Sequence variation in a minibinder directed at a Klebsiella YcgL domain protein

The target is the YcgL domain-containing protein KPN78578_22820 from Klebsiella pneumoniae subsp. pneumoniae.

Target sequence: MFCVIYRSTKREQTYLYVEKKDDFSRVPDELMRSFGTPQMAMLLPLDGRKKLVNADLEKVKQALSEQGYYLQLPPPSENLLKKHLAEQGKQSD

Starting binder, a helical design of 88 residues: SKKEAKRLIKRLGILFPKLMKAIKAGDDEEAIRYFLEFMKTQIKAFDKPGFMKAMNKMKDTMVEDDDFQNFMNKYLDKIIKLDALENQ

Predicted complex (target, then binder):
């Protein structure tokens, strides 16, 4: 099995994995609206004859099988820091 | 065109061994550079005839090679971020 990784144009460090190029039919419409126009980043093989050692890739494979997509969000601590800095800067930042 | 498709697929076949050589040598910066070029070439070739056949030839190495898996685990996020910067 291969996956296609798309980068979000609206949200930093946000990536969407699907099984086939341009096949977002199993992705919720509200998610696609918040994600923005996807930009294709890469095609990566996930399927193999042995267990993957990378736990994140195995999580992606499972999500693709079960729900048809995997959404990778930025780390929570960076999101909190970014939000905190924006609040200190008011709207001028 | 069929000629552009063959050129792009040939480039994938040149880039992948260089990427693997850099990974095996532990030259992570060189491996990242080759992987970025491989990604750009994939995007250009994706809809071309023969692309999926070429990717299937590389698939077993990508999935089974421990050094490739460790490289991806360590650098995938950085590679995706660098691709985003170069595409802008």
């Amino acid at each position: 099995m291969f996956c296609v990784i798309y980068r979000s144009t609206k949200r930093e460090q946000t990536y969407l994995y699907v099984e086939k190029k341009d096949d977002f039919s199993r992705v919720p419409d509200e998610l696609m609206r918040s994600f923005g126009t996807p930009q294709m980043a890469m095609l990566l093989p996930l399927d193999g004859r042995k267990k993957l050692v990378n736990a994140d890739l195995e999580k992606v494979k499972q999500a693709l099988s079960e729900q048809g997509y995997y959404l990778q969000l930025p780390p929570p601590s960076e999101n909190l820091l970014k939000k905190h800095l924006a609040e200190q800067g008011k709207q001028s930042d | 065109s069929k000629k552009e498709a063959k050129r792009l697929i040939k480039r994938l076949g040149i880039l992948f061994p260089k990427l693997m050589k850099a990974i095996k040598a532990g030259d992570d910066e060189e491996a990242i550079r080759y992987f970025l070029e491989f990604m750009k070439t994939q995007i250009k070739a994706f809809d071309k005839p023969g692309f999926m056949k070429a990717m299937n030839k590389m698939k077993d190495t990508m999935v089974e090679d421990d050094d490739f898996q460790n490289f991806m685990n360590k650098y995938l996020d950085k590679i995706i971020k660098l691709d985003a910067l170069e595409n802008q």

The site on the target includes the hydrophobic strand residues F2, I5, Y15 and M40 to P45, together with charged residues such as R7, K21, D47 and R49. All structures and outcomes here are computed, not measured, with each mutation's effect judged from how a predictive model scores the interface. Each round is compared with the running best, initially the starting design. Residues belong to the binder unless assigned to the target.

1. L to K at position 36, together with M to E at position 52, is predicted to be damaging. L36 has no steady target contact, whereas M52 rests against target F2. The variant cannot be placed reliably; a charge beside that aromatic ring is a plausible cause, but the two mutations are not separated.

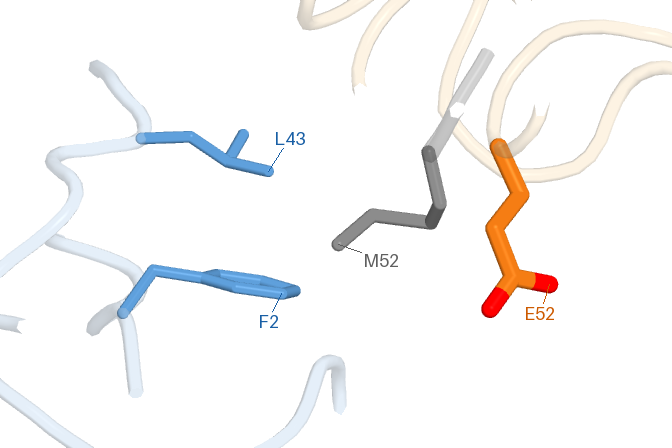
M to E at position 52 beside target F2 and L43, with the old side chain gray, the new one orange and target residues blue. The close-ups each come from a single predicted structure, whose polar contacts are dashed; a bond that most other predictions lack is treated as absent in the text.

2. D to E at position 60 is predicted to be tolerated, and the running best stands. The aspartate has no regular partner on the target, and the longer glutamate only grazes target R49. New contacts of E64 with target R49 and N73 with target V53 bring no net benefit.

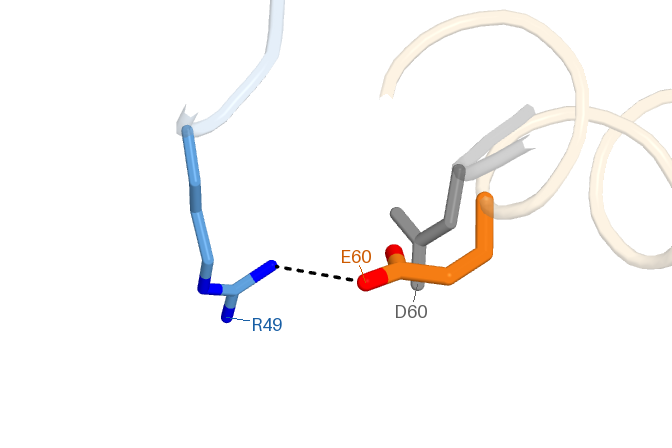
D to E at position 60, with target R49.

3. Combining K to I at position 59 with A to Y at position 84 is expected to reduce affinity greatly. Beforehand, K59 lies against target F2 and P45, and A84 against target R7; afterwards, the binding mode is uncertain. Branched isoleucine may poorly replace lysine's flexible chain, or tyrosine may crowd the arginine.

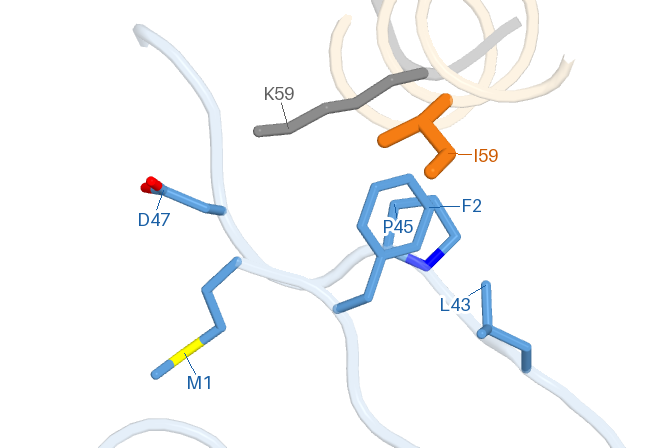
K to I at position 59, overlaid on the earlier pose, with target F2, P45 and D47.

4. M to V at position 52 is far inferior by the score. Methionine reaches target F2, while the valine variant has no dependable placement. With round 1, this suggests that the position needs a long, flexible, nonpolar side chain.

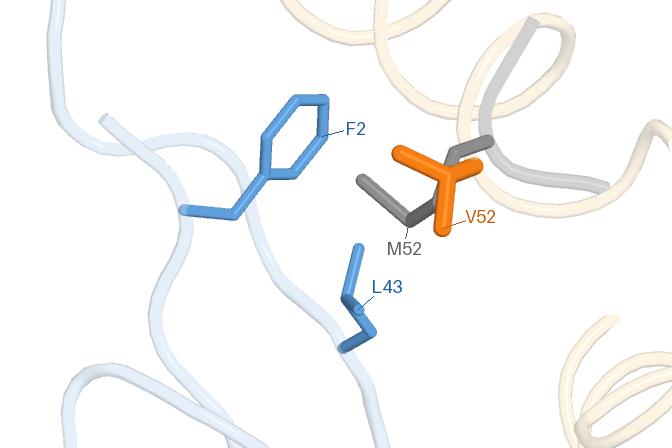
M to V at position 52, overlaid on the earlier pose, with target F2 and L43.

5. M to V at position 55 is expected to reduce affinity. M55 nestles against target F2 and L43, and its replacement leaves the complex poorly defined. Valine may be too short to fill this space, and its branching also suits a helix less well.

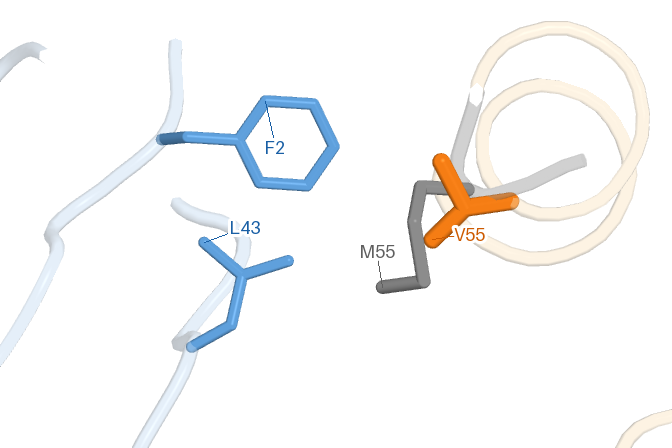
M to V at position 55, with target F2 and L43.

6. E to K at position 37 is about equal by the score and is not kept. Neither side chain steadily engages the target, which probably explains why reversing the charge matters so little.

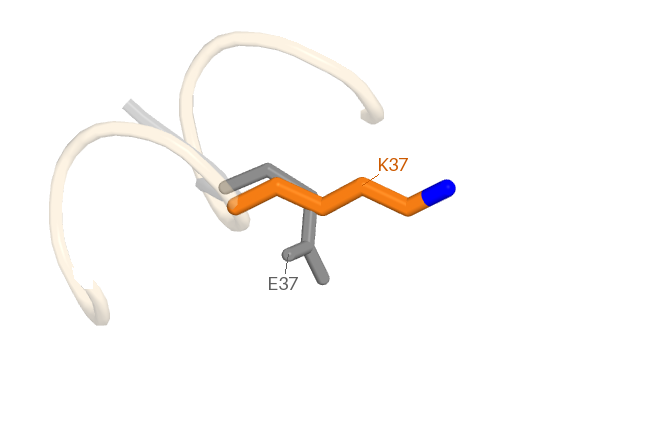
E to K at position 37, with no target residue near enough to draw.

7. D to G at position 60 and N to Y at position 87 are predicted to be tolerated together, without displacing the running best. Position 60 remains free of steady contact. Tyrosine lies against target R7, which asparagine only brushes, but the fuller contact yields no evident advantage in this pair.

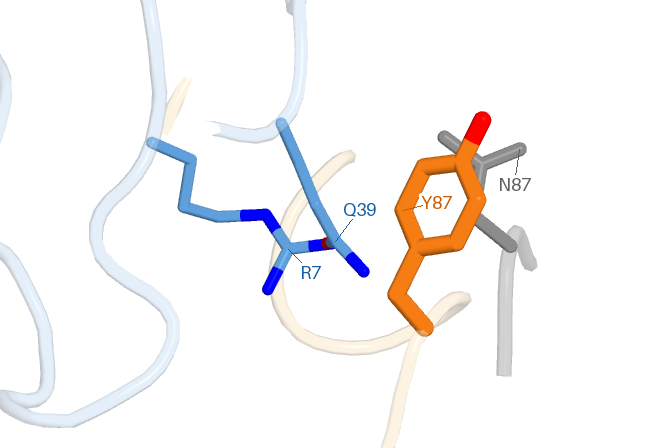
N to Y at position 87, with target R7 and Q39.

8. A to T at position 84 leaves expected affinity essentially unchanged and is not retained. Threonine preserves the packing against target R7 and adds a hydrogen bond to it. That bond may merely repay the cost of removing water from the polar groups.

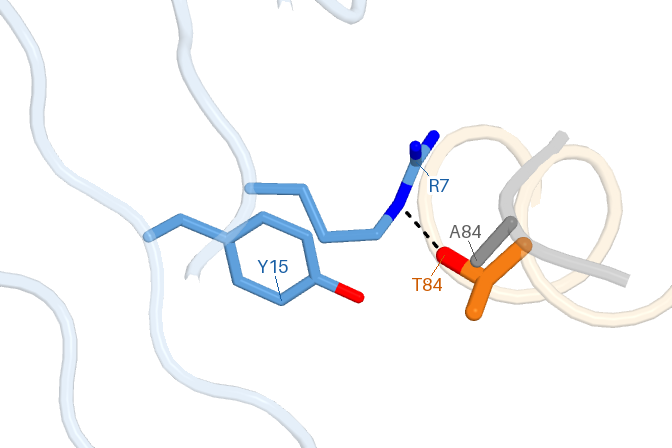
A to T at position 84, with target R7 and Y15.

9. I to N at position 80 is predicted to be damaging. Isoleucine sits against target I5 and Y15, and no trustworthy arrangement emerges with asparagine. A polar amide is probably a poor match for this hydrophobic patch.

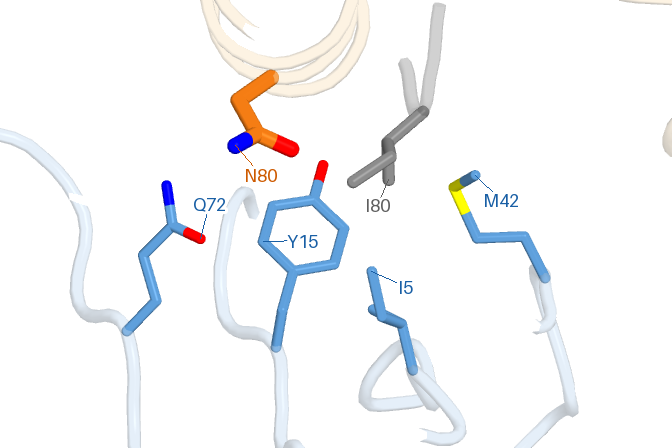
I to N at position 80, overlaid on the earlier pose, with target I5 and Y15.

10. F to V at position 46 is expected to enhance affinity, and this variant becomes the running best. Phenylalanine contacts target V4, K21, M40 and L43; valine keeps only K21 and M40, while the binder's N56 now meets target F2. The smaller side chain may let the binder settle more comfortably, despite touching less of the target itself.

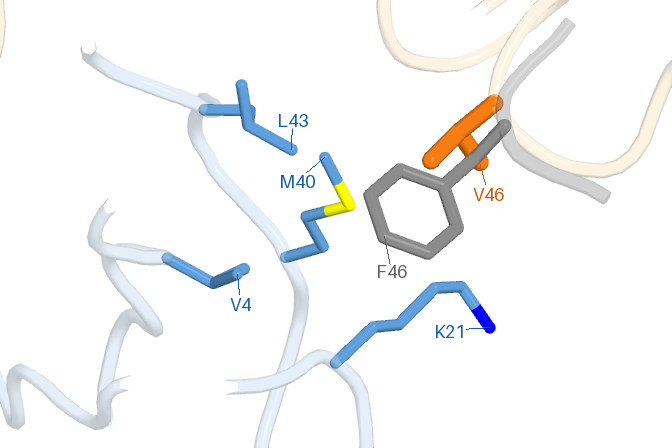
F to V at position 46, with target V4, K21, M40 and L43.

11. F to M at position 35 is predicted to be tolerated but is not carried forward. Both side chains lean on target M42, which M72 and L76 also reach in the variant. A flexible hydrophobic chain apparently serves about as well as a ring here.

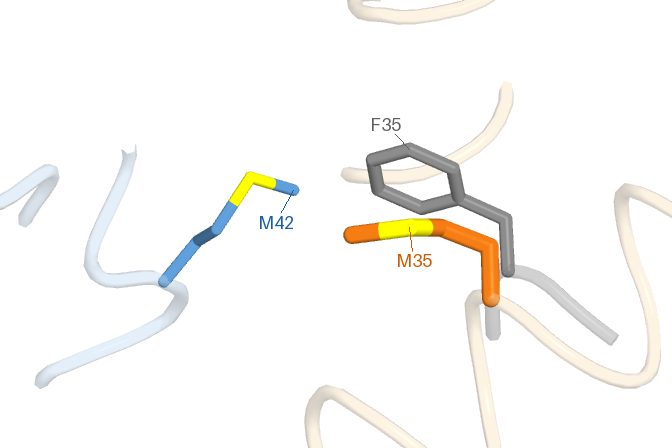
F to M at position 35, with target M42.

12. I to L at position 80, paired with K to L at position 81, is superior by the score, and both mutations enter the running best. Where I80 meets target I5 and Y15, L80 meets target Y15 and M42 and hydrogen-bonds to that tyrosine through its backbone. L81 only skims target Q13, against which K81 packs. Elsewhere, F51 gains contact with target L43 and L76 with target M42, while A84 loses target R7. Hydrophobic repacking may explain the gain, but neither mutation can be credited alone.

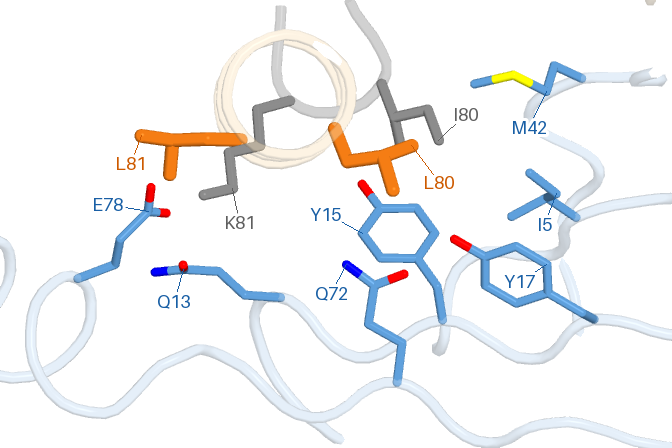
I to L at position 80 and K to L at position 81, with target I5, Q13, Y15 and M42.

13. I to R at position 43 is predicted to be advantageous and joins the running best. Isoleucine contacts target M40 and A41; arginine keeps the contact with A41 and hydrogen-bonds to its backbone. A84 regains target R7, although F51 leaves target L43, and L76 and L80 leave target M42. Satisfying a backbone group on the target's strand plausibly outweighs these losses.

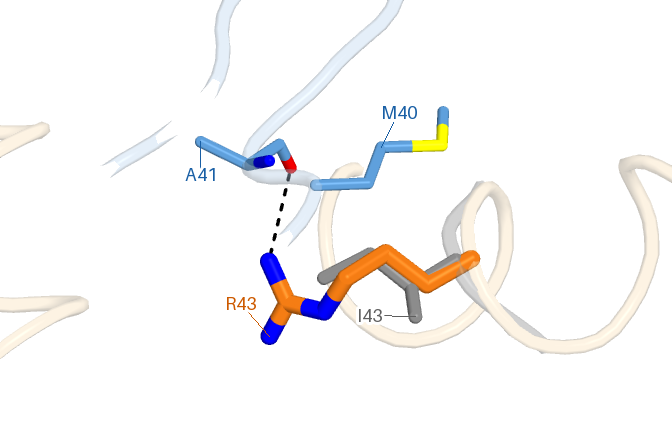
I to R at position 43, with target M40 and A41.

14. E to K at position 64 is expected to have little effect on affinity, so glutamate stays. E64 forms a salt bridge with target R49, whereas lysine finds no steady partner. The bridge seems to contribute little, perhaps because water competes for both charges.

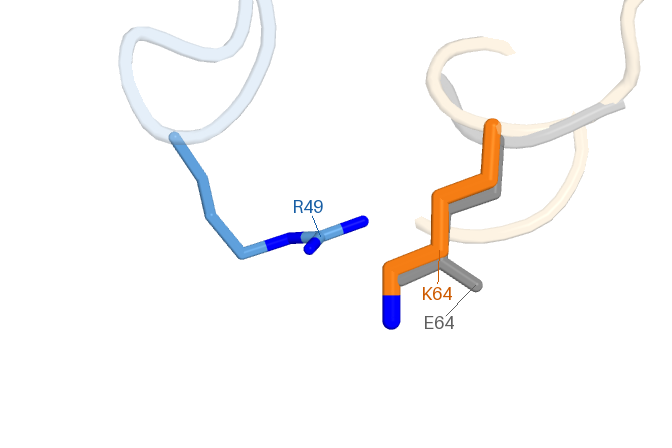
E to K at position 64, with target R49.

15. N to M at position 70 scores about level with the running best and is set aside. Asparagine makes only glancing contact with target V53, and methionine makes no lasting contact, so its added hydrophobic surface apparently goes unused.

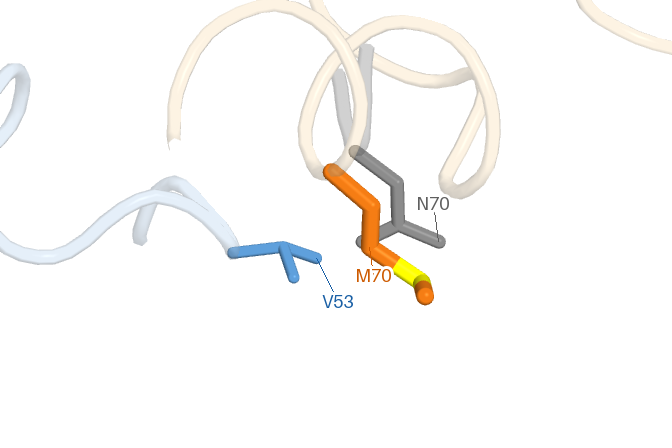
N to M at position 70, with target V53.

16. V to M at position 46, combined with N to Y at position 87, is inferior by the score. M46 touches target K21 and M40, as valine does. Y87 turns a marginal contact with target R7 into packing and hydrogen-bonds to the backbone of target M40, while E64 gains target K50 and Q69 gains target V53. These additions do not explain the decline. Rounds 7 and 10 point toward excess bulk at position 46, although this round does not isolate it.

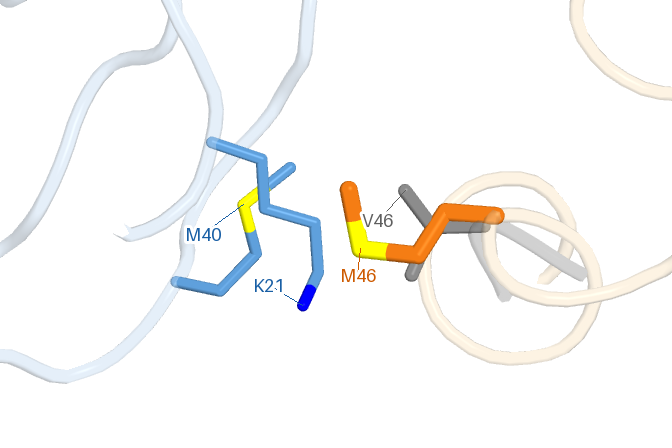
V to M at position 46, with target K21 and M40.

17. D to W at position 66 and N to W at position 70 are together expected to reduce affinity. W66 just reaches target V53, where aspartate has no steady contact, and W70 loses asparagine's faint touch on the same residue. Although Q69 gains packing against target V53, both large rings remain mostly unengaged, which may be unfavorable.

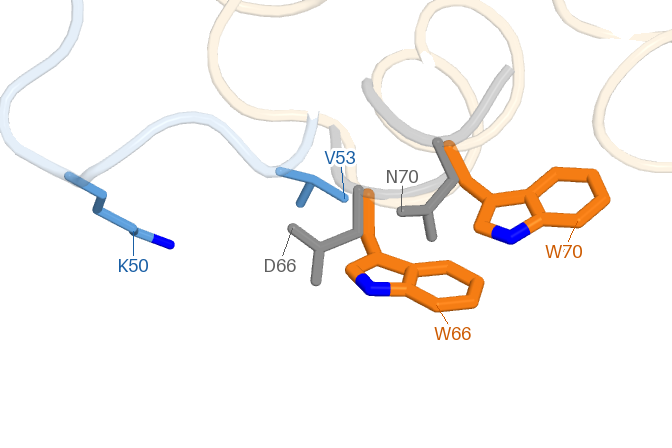
D to W at position 66 and N to W at position 70, with target K50 and V53.

The overall best is the design from round 13, which is far superior to the start by the score and has a confidently predicted interface. It carries I to R at position 43, F to V at position 46, I to L at position 80 and K to L at position 81.

Final sequence: SKKEAKRLIKRLGILFPKLMKAIKAGDDEEAIRYFLEFMKTQRKAVDKPGFMKAMNKMKDTMVEDDDFQNFMNKYLDKILLLDALENQ

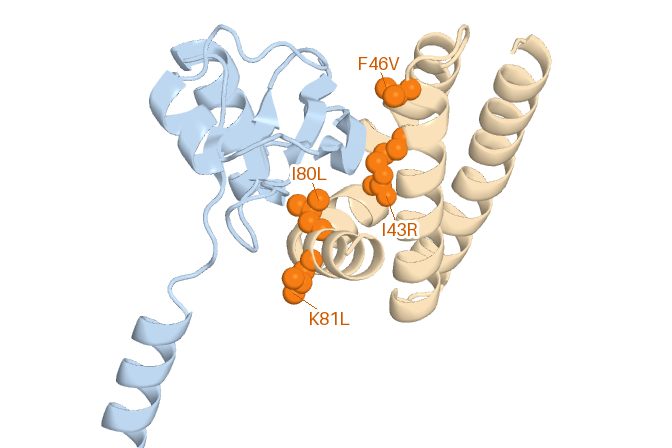
The final complex, with the target pale blue, the binder pale orange and side chains that differ from the start as orange spheres.

The predictions favor a binder that covers the target's hydrophobic strands with well-fitted side chains. These include methionines at positions 52 and 55 against target F2, phenylalanine or methionine at 35 against target M42, compact valine at 46 beside target K21 and M40, and an aliphatic residue at 80 against target I5 and Y15, best as leucine paired with L81. Arginine is favored at 43, where it joins Q42 in hydrogen-bonding to the target's backbone. Salt bridges from D47 to target K21 and D83 to target R7 are modelled but untested, while that from E64 to target R49 appears dispensable.

The predictions disfavor valine at 52 or 55, a polar amide at 80 and bulk at 46. Evidence from paired mutations also cautions against charges at 36 and 52, isoleucine at 59 with tyrosine at 84, and tryptophans at 66 and 70.